# Substitutions in a nanobody against the molybdopterin synthase catalytic subunit

Target, the molybdopterin synthase catalytic subunit: MRLVAVQEQDFDAGALLARLNSAGTGGMASFTGIVRQLPGGGLRALRLEHYPGMTEKALERLADEAEARWELTGCVIIHRVGRLEPGQNIVFAAASSAHRGDALAATAYLIDQLKTRAPFWKAEEMESGATHWVEAREADDEATAAWSETANATNLPRGQGRL

Starting nanobody, numbered sequentially along the chain: QVQLQESGGGLVQPGGSLRLSCAASGFTVSSYLMSWVRQAPGEGREWVSSIEAEDGDTYYADSVKGRFTIARDNVKNTLYLLMDSLKSDDTAVYYCARWVASTGTQSWGQGTQVTVSS

All structures and outcomes here are computed predictions, plausible but untested by experiment.

## Gln106 to Met

Problem: How does Met fare in place of Gln106 in the binder's CDR3?

Solution: The calculation disfavors it. Gln106 hydrogen-bonds to target Tyr51 and the backbones of Phe120 and Ala136, and rests against Trp121. With Met, no reliable binding arrangement emerges, so the cause is uncertain. Gln stays.

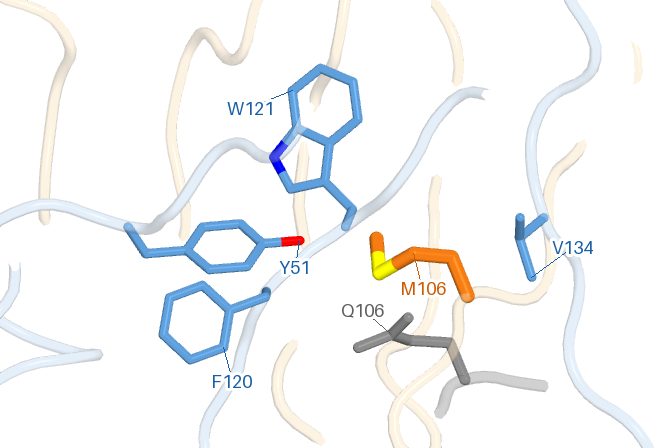
Gln106 to Met, with the old side chain gray, the new one orange, and target Tyr51, Phe120 and Trp121 blue. In every panel, a dashed line is a polar contact in that particular model; the description keeps to bonds found in a majority of the models.

## Ala101 to Pro

Problem: What does proline do at CDR3 position 101?

Solution: The variant is expected to be a much stronger binder and becomes the best design so far. Ala101 grazes target Thr116, while Pro grazes Lys115 too, and binder Trp108 gains a hydrogen bond to the target's Val134 backbone. These small changes hardly explain the gain; proline may stiffen the loop in a useful shape.

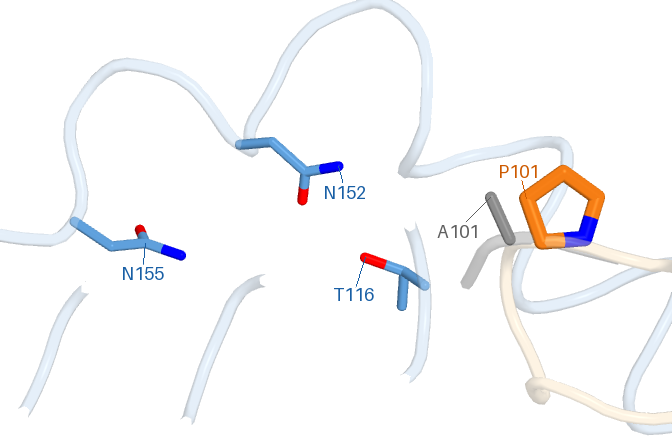
Ala101 to Pro, with target Thr116, Asn152 and Asn155.

## Ser107 to Glu

Problem: Does an acid suit CDR3 position 107?

Solution: Weaker binding is predicted, so Ser stays. Ser107 brushes target Ala136 and Asp141. Glu settles against Ala136, but binder Thr103 loses target Asp140, and binder Trp108 loses its Val134 hydrogen bond and Glu135 contact. This acidic stretch of the target may repel the added charge.

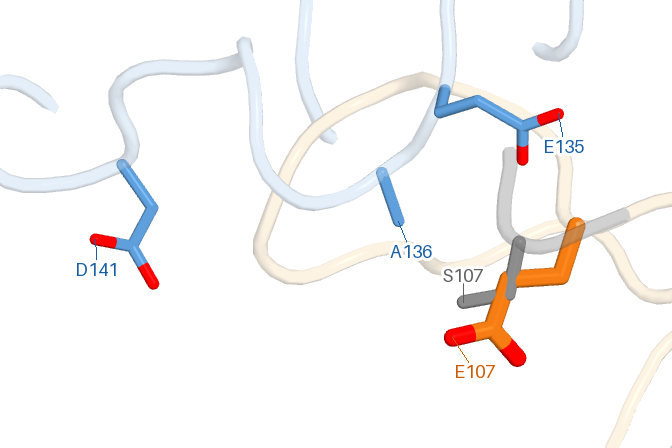
Ser107 to Glu, with target Glu135, Ala136 and Asp141.

## Ser102 to Asn

Problem: What follows when Asn replaces Ser102 in CDR3?

Solution: The substitution is disfavored and dropped. Ser102 lies against target Thr144, whereas Asn only skims Thr116, Asp140 and Asp141. The hydrogen bond to the target's Phe120 backbone passes from binder Gln106 to Trp99, suggesting that the larger side chain disturbs the loop.

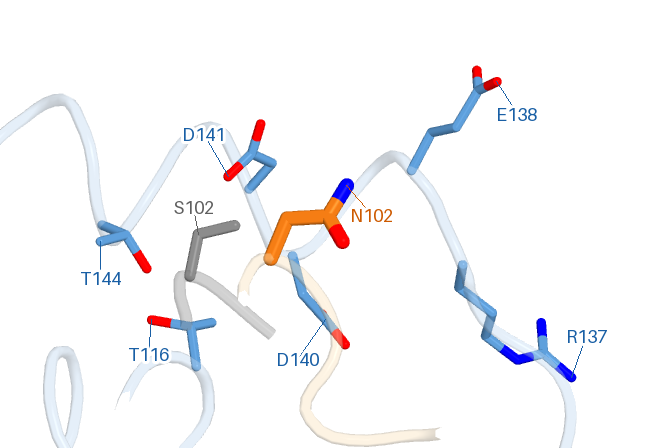
Ser102 to Asn, with target Thr116, Asp140, Asp141 and Thr144.

## Arg98 to Ile

Problem: How does hydrophobic Ile compare with Arg98 at the base of CDR3?

Solution: It is expected to give a weaker binder, and Arg is kept. The salt bridge to target Asp141 disappears, and Ile finds no lasting partner. Binder Gln106 also loses its bond to the target's Phe120 backbone, so Arg may offer both complementary charge and loop support.

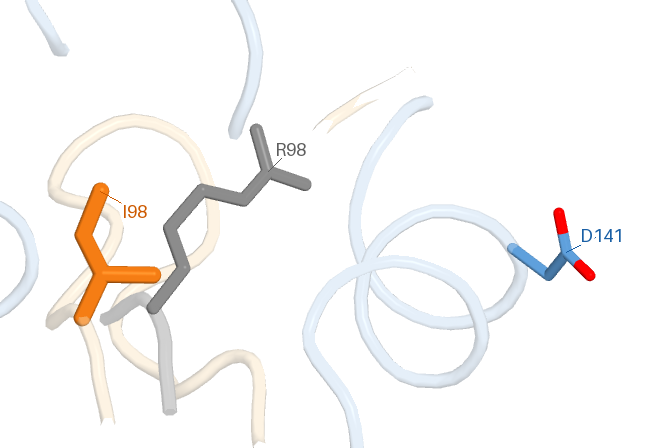
Arg98 to Ile, with target Asp141.

## Thr105 to Ala and Gln106 to Pro

Problem: What happens when these polar CDR3 neighbors become Ala and Pro?

Solution: The calculation favors the pair, and both carry forward. Ala105, like Thr, contacts target Ala136. Pro106 gives up the side-chain hydrogen bonds to target Tyr51 and Phe120 but keeps the Trp121 contact and the backbone bond with Ala136. Binder Trp99 now meets Tyr51 and bonds to the Phe120 backbone, perhaps compensating. Neither substitution can be credited alone.

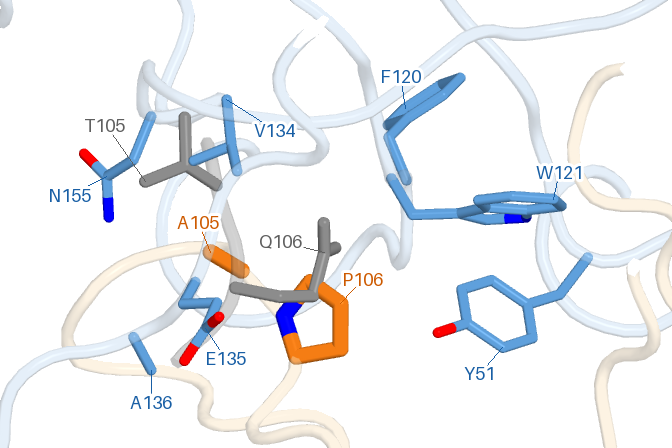
Thr105 to Ala and Gln106 to Pro, with target Tyr51, Phe120, Trp121 and Ala136.

## Ser35 to Tyr

Problem: What does an aromatic ring do at CDR1 position 35?

Solution: Much weaker binding is expected, so Ser remains. Ser35 lightly touches target Tyr51, and the Tyr variant cannot be placed on the target with confidence. There is probably too little room for the ring.

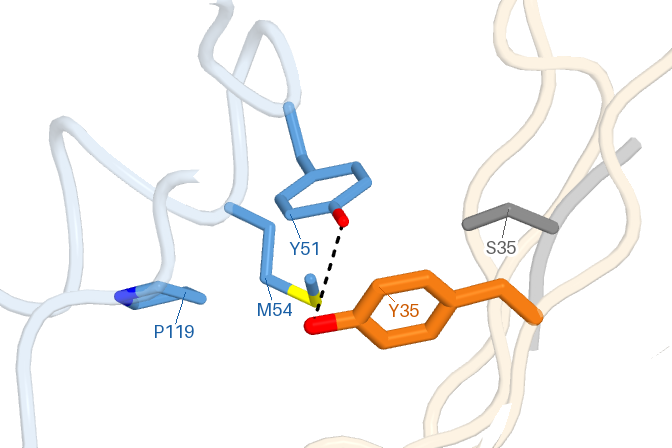
Ser35 to Tyr, with target Tyr51, Met54 and Pro119.

## Ala105 to Ser and Pro106 to Met

Problem: How do Ser and Met fare at these CDR3 positions?

Solution: They are strongly disfavored and discarded. Ala105 and Pro106 engage target Ala136, and Pro also Trp121, but the variant yields no dependable complex. Both variants with Met106 share this result, hinting that its long, flexible chain fits poorly, though Ser105 may contribute.

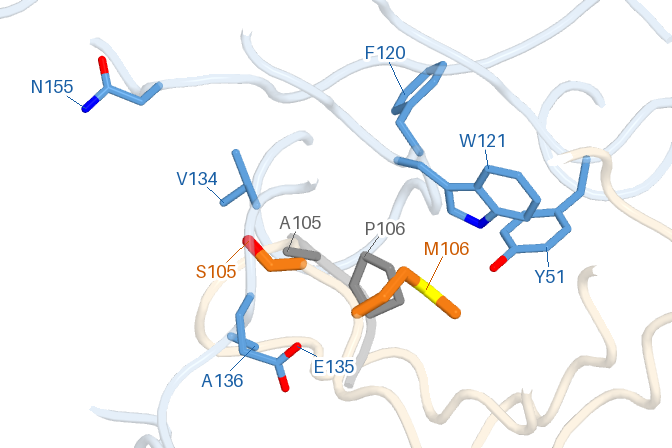
Ala105 to Ser and Pro106 to Met, with target Tyr51, Trp121 and Ala136.

## Gly104 to Asn

Problem: What comes of adding an amide side chain at CDR3 position 104?

Solution: The variant is expected to be a stronger binder and is now the best design so far. Gly104 scarcely reaches target Lys115 and Phe120. Asn lies against Lys115 and hydrogen-bonds to the backbones of Lys115, Ala118 and Phe120, while binder Trp99 gives up its Phe120 bond. A short amide can both donate and accept hydrogen bonds, which likely suits this exposed backbone.

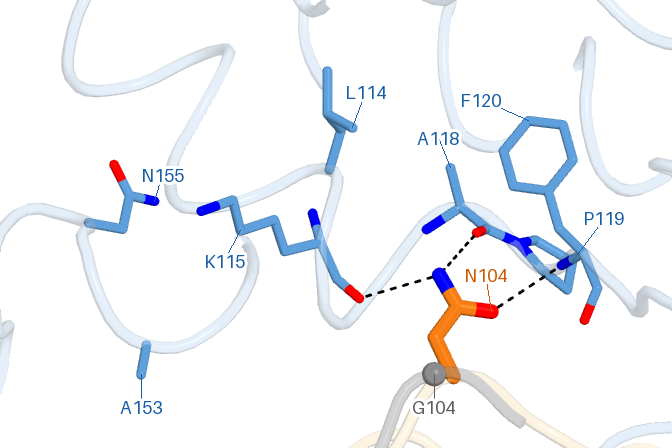
Gly104 to Asn, with target Lys115, Ala118 and Phe120.

## Tyr59 to Trp and Trp99 to Gln

Problem: What results from Trp at 59 in CDR2 together with Gln at 99 in CDR3?

Solution: The calculation disfavors the pair, and neither is kept. Either ring at 59 contacts target Gly53 and Met54. Gln99 retains target Tyr51 and Pro119 and hydrogen-bonds to Tyr51 and the Phe120 backbone, but lacks Trp's reach across Thr116, Arg117 and Ala118. Binder Asn104 also loses its backbone bonds. The contacts point toward position 99, although its effect is not isolated.

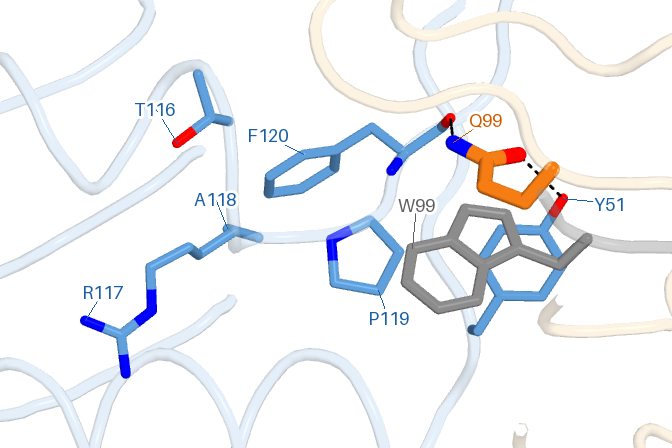
Trp99 to Gln, with target Tyr51 and Thr116 through Phe120.

## Glu52 to Gln

Problem: Does removing the charge at CDR2 position 52 matter?

Solution: Predicted binding is about the same, and Glu stays. Gln keeps the contact with target Met54, while the salt bridges from binder Glu52 and Asp57 to target Lys57 vanish. They apparently add little, perhaps because water competes for these charges.

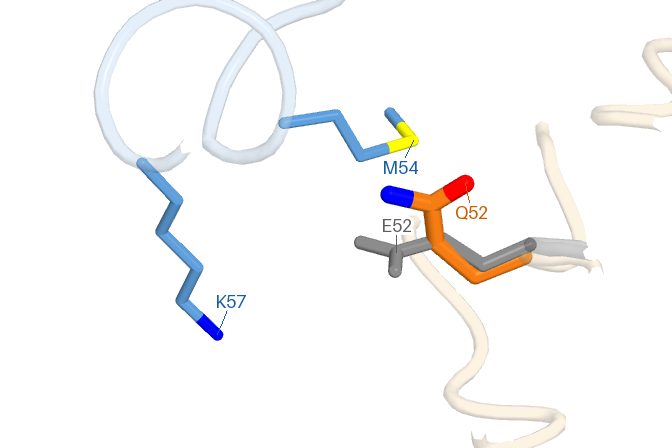
Glu52 to Gln, with target Met54 and Lys57.

## Glu52 to Trp and Asn104 to Val

Problem: How do hydrophobic side chains fare at 52 in CDR2 and 104 in CDR3?

Solution: A far weaker binder is expected, and both are dropped. The nanobody sits differently: position 52 leaves target Met54 and Lys57 for Ala58 and Arg61, and Val104 merely brushes Trp121. Val's side chain cannot form Asn's hydrogen bonds, but Trp's bulk could also drive the move.

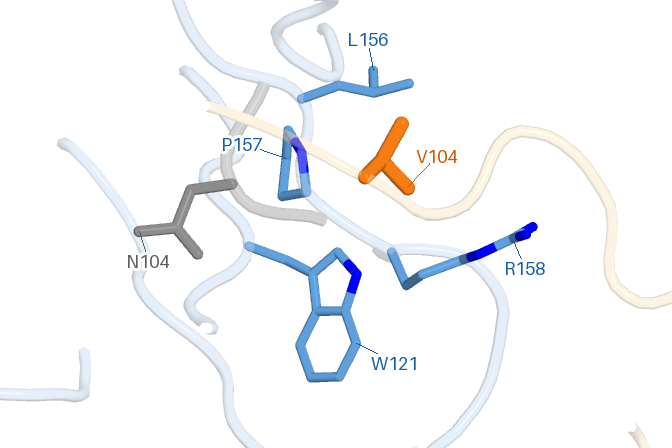
Asn104 to Val, with the old binder overlaid on the new pose beside target Trp121, Leu156, Pro157 and Arg158.

## Val100 to Leu and Ser107 to Thr

Problem: What does slightly enlarging these CDR3 side chains do?

Solution: The calculation is essentially indifferent, so Val and Ser remain. Position 100 still leans on target Ala136, and 107 still only grazes it. The extra carbons seem to find nothing new to cover.

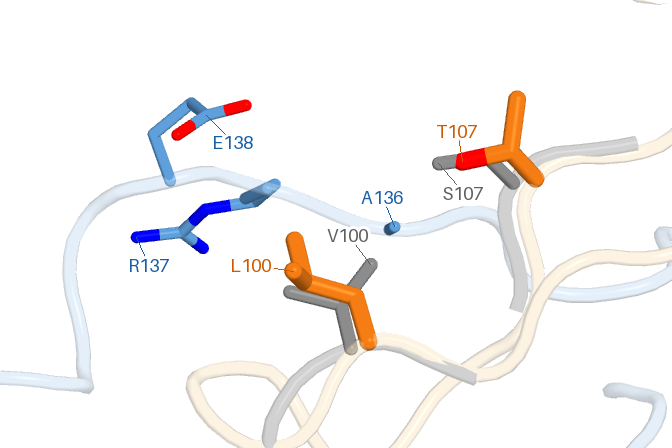
Val100 to Leu and Ser107 to Thr, with target Ala136, Arg137 and Glu138.

## Asn104 to His

Problem: How does a polar ring compare with the amide at CDR3 position 104?

Solution: His is heavily disfavored, and Asn stays. His rests on target Phe120 but loses the bonds to the Lys115, Ala118 and Phe120 backbones. New contacts from binder Trp47 to target Tyr51 and binder Ala105 to target Val134 do not compensate. Size and geometry appear to matter beyond polarity.

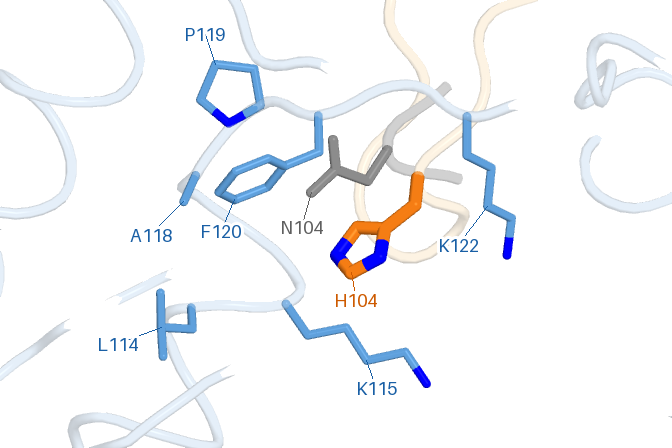
Asn104 to His, with target Lys115, Ala118 and Phe120.

## Pro101 to Thr and Asn104 to Tyr

Problem: What happens when CDR3 takes Thr at 101 and Tyr at 104?

Solution: Binding is predicted to be much weaker, so neither carries forward. Tyr104 trades Asn's bonds for contacts with target Leu48, Phe120 and Lys122, a hydrogen bond to His79 and a backbone bond with Lys122. Thr101, like Pro, makes only glancing contacts. The nanobody shifts, and its Trp99 loses target Thr116. Tyr's bulk, a looser loop, or both may be responsible.

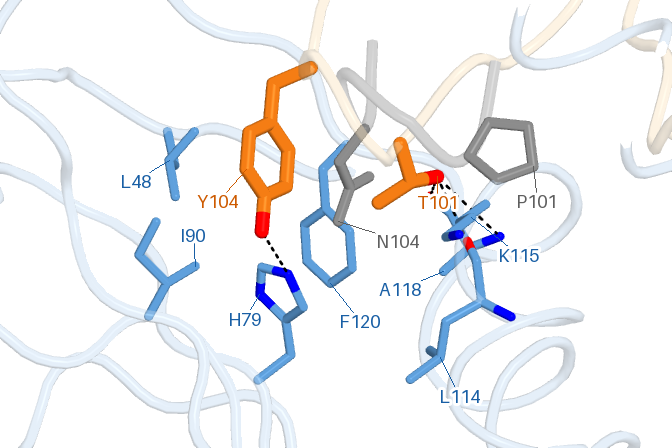
Pro101 to Thr and Asn104 to Tyr, with the old binder overlaid on the new pose beside target Leu48, His79, Lys115 and Phe120.

## What this target wants from a binder

The best design overall: QVQLQESGGGLVQPGGSLRLSCAASGFTVSSYLMSWVRQAPGEGREWVSSIEAEDGDTYYADSVKGRFTIARDNVKNTLYLLMDSLKSDDTAVYYCARWVPSTNAPSWGQGTQVTVSS

It carries Ala101 to Pro, Gly104 to Asn, Thr105 to Ala and Gln106 to Pro. Its interface is confidently modelled, and it is expected to be a much stronger binder than the starting nanobody.

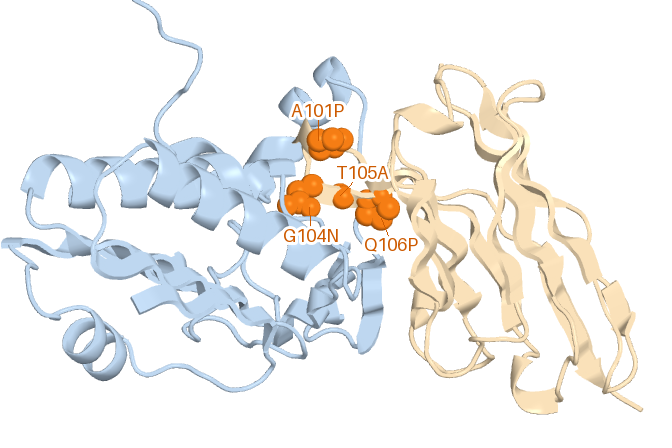
The final complex, with the target pale blue, the binder pale orange and the substituted side chains as orange spheres.

The predictions favor hydrophobic and aromatic cover for target Tyr51, Met54, Pro119 and Trp121, supplied by binder Leu33, Val37, Trp47, Tyr59, Trp99 and Trp108. In CDR3 they favor Pro101 and the Ala105–Pro106 pair, probably for loop shape, along with positively charged Arg98 and small Ser102. At 104 they prefer Asn, whose compact amide bonds to the target's backbone.

They disfavor a bulky ring at binder position 35, Met at 106, Glu at 107 and His at 104, as well as the combinations containing Val104, Tyr104 or Gln99. The charge at 52 and modest enlargement at 100 and 107 make little predicted difference.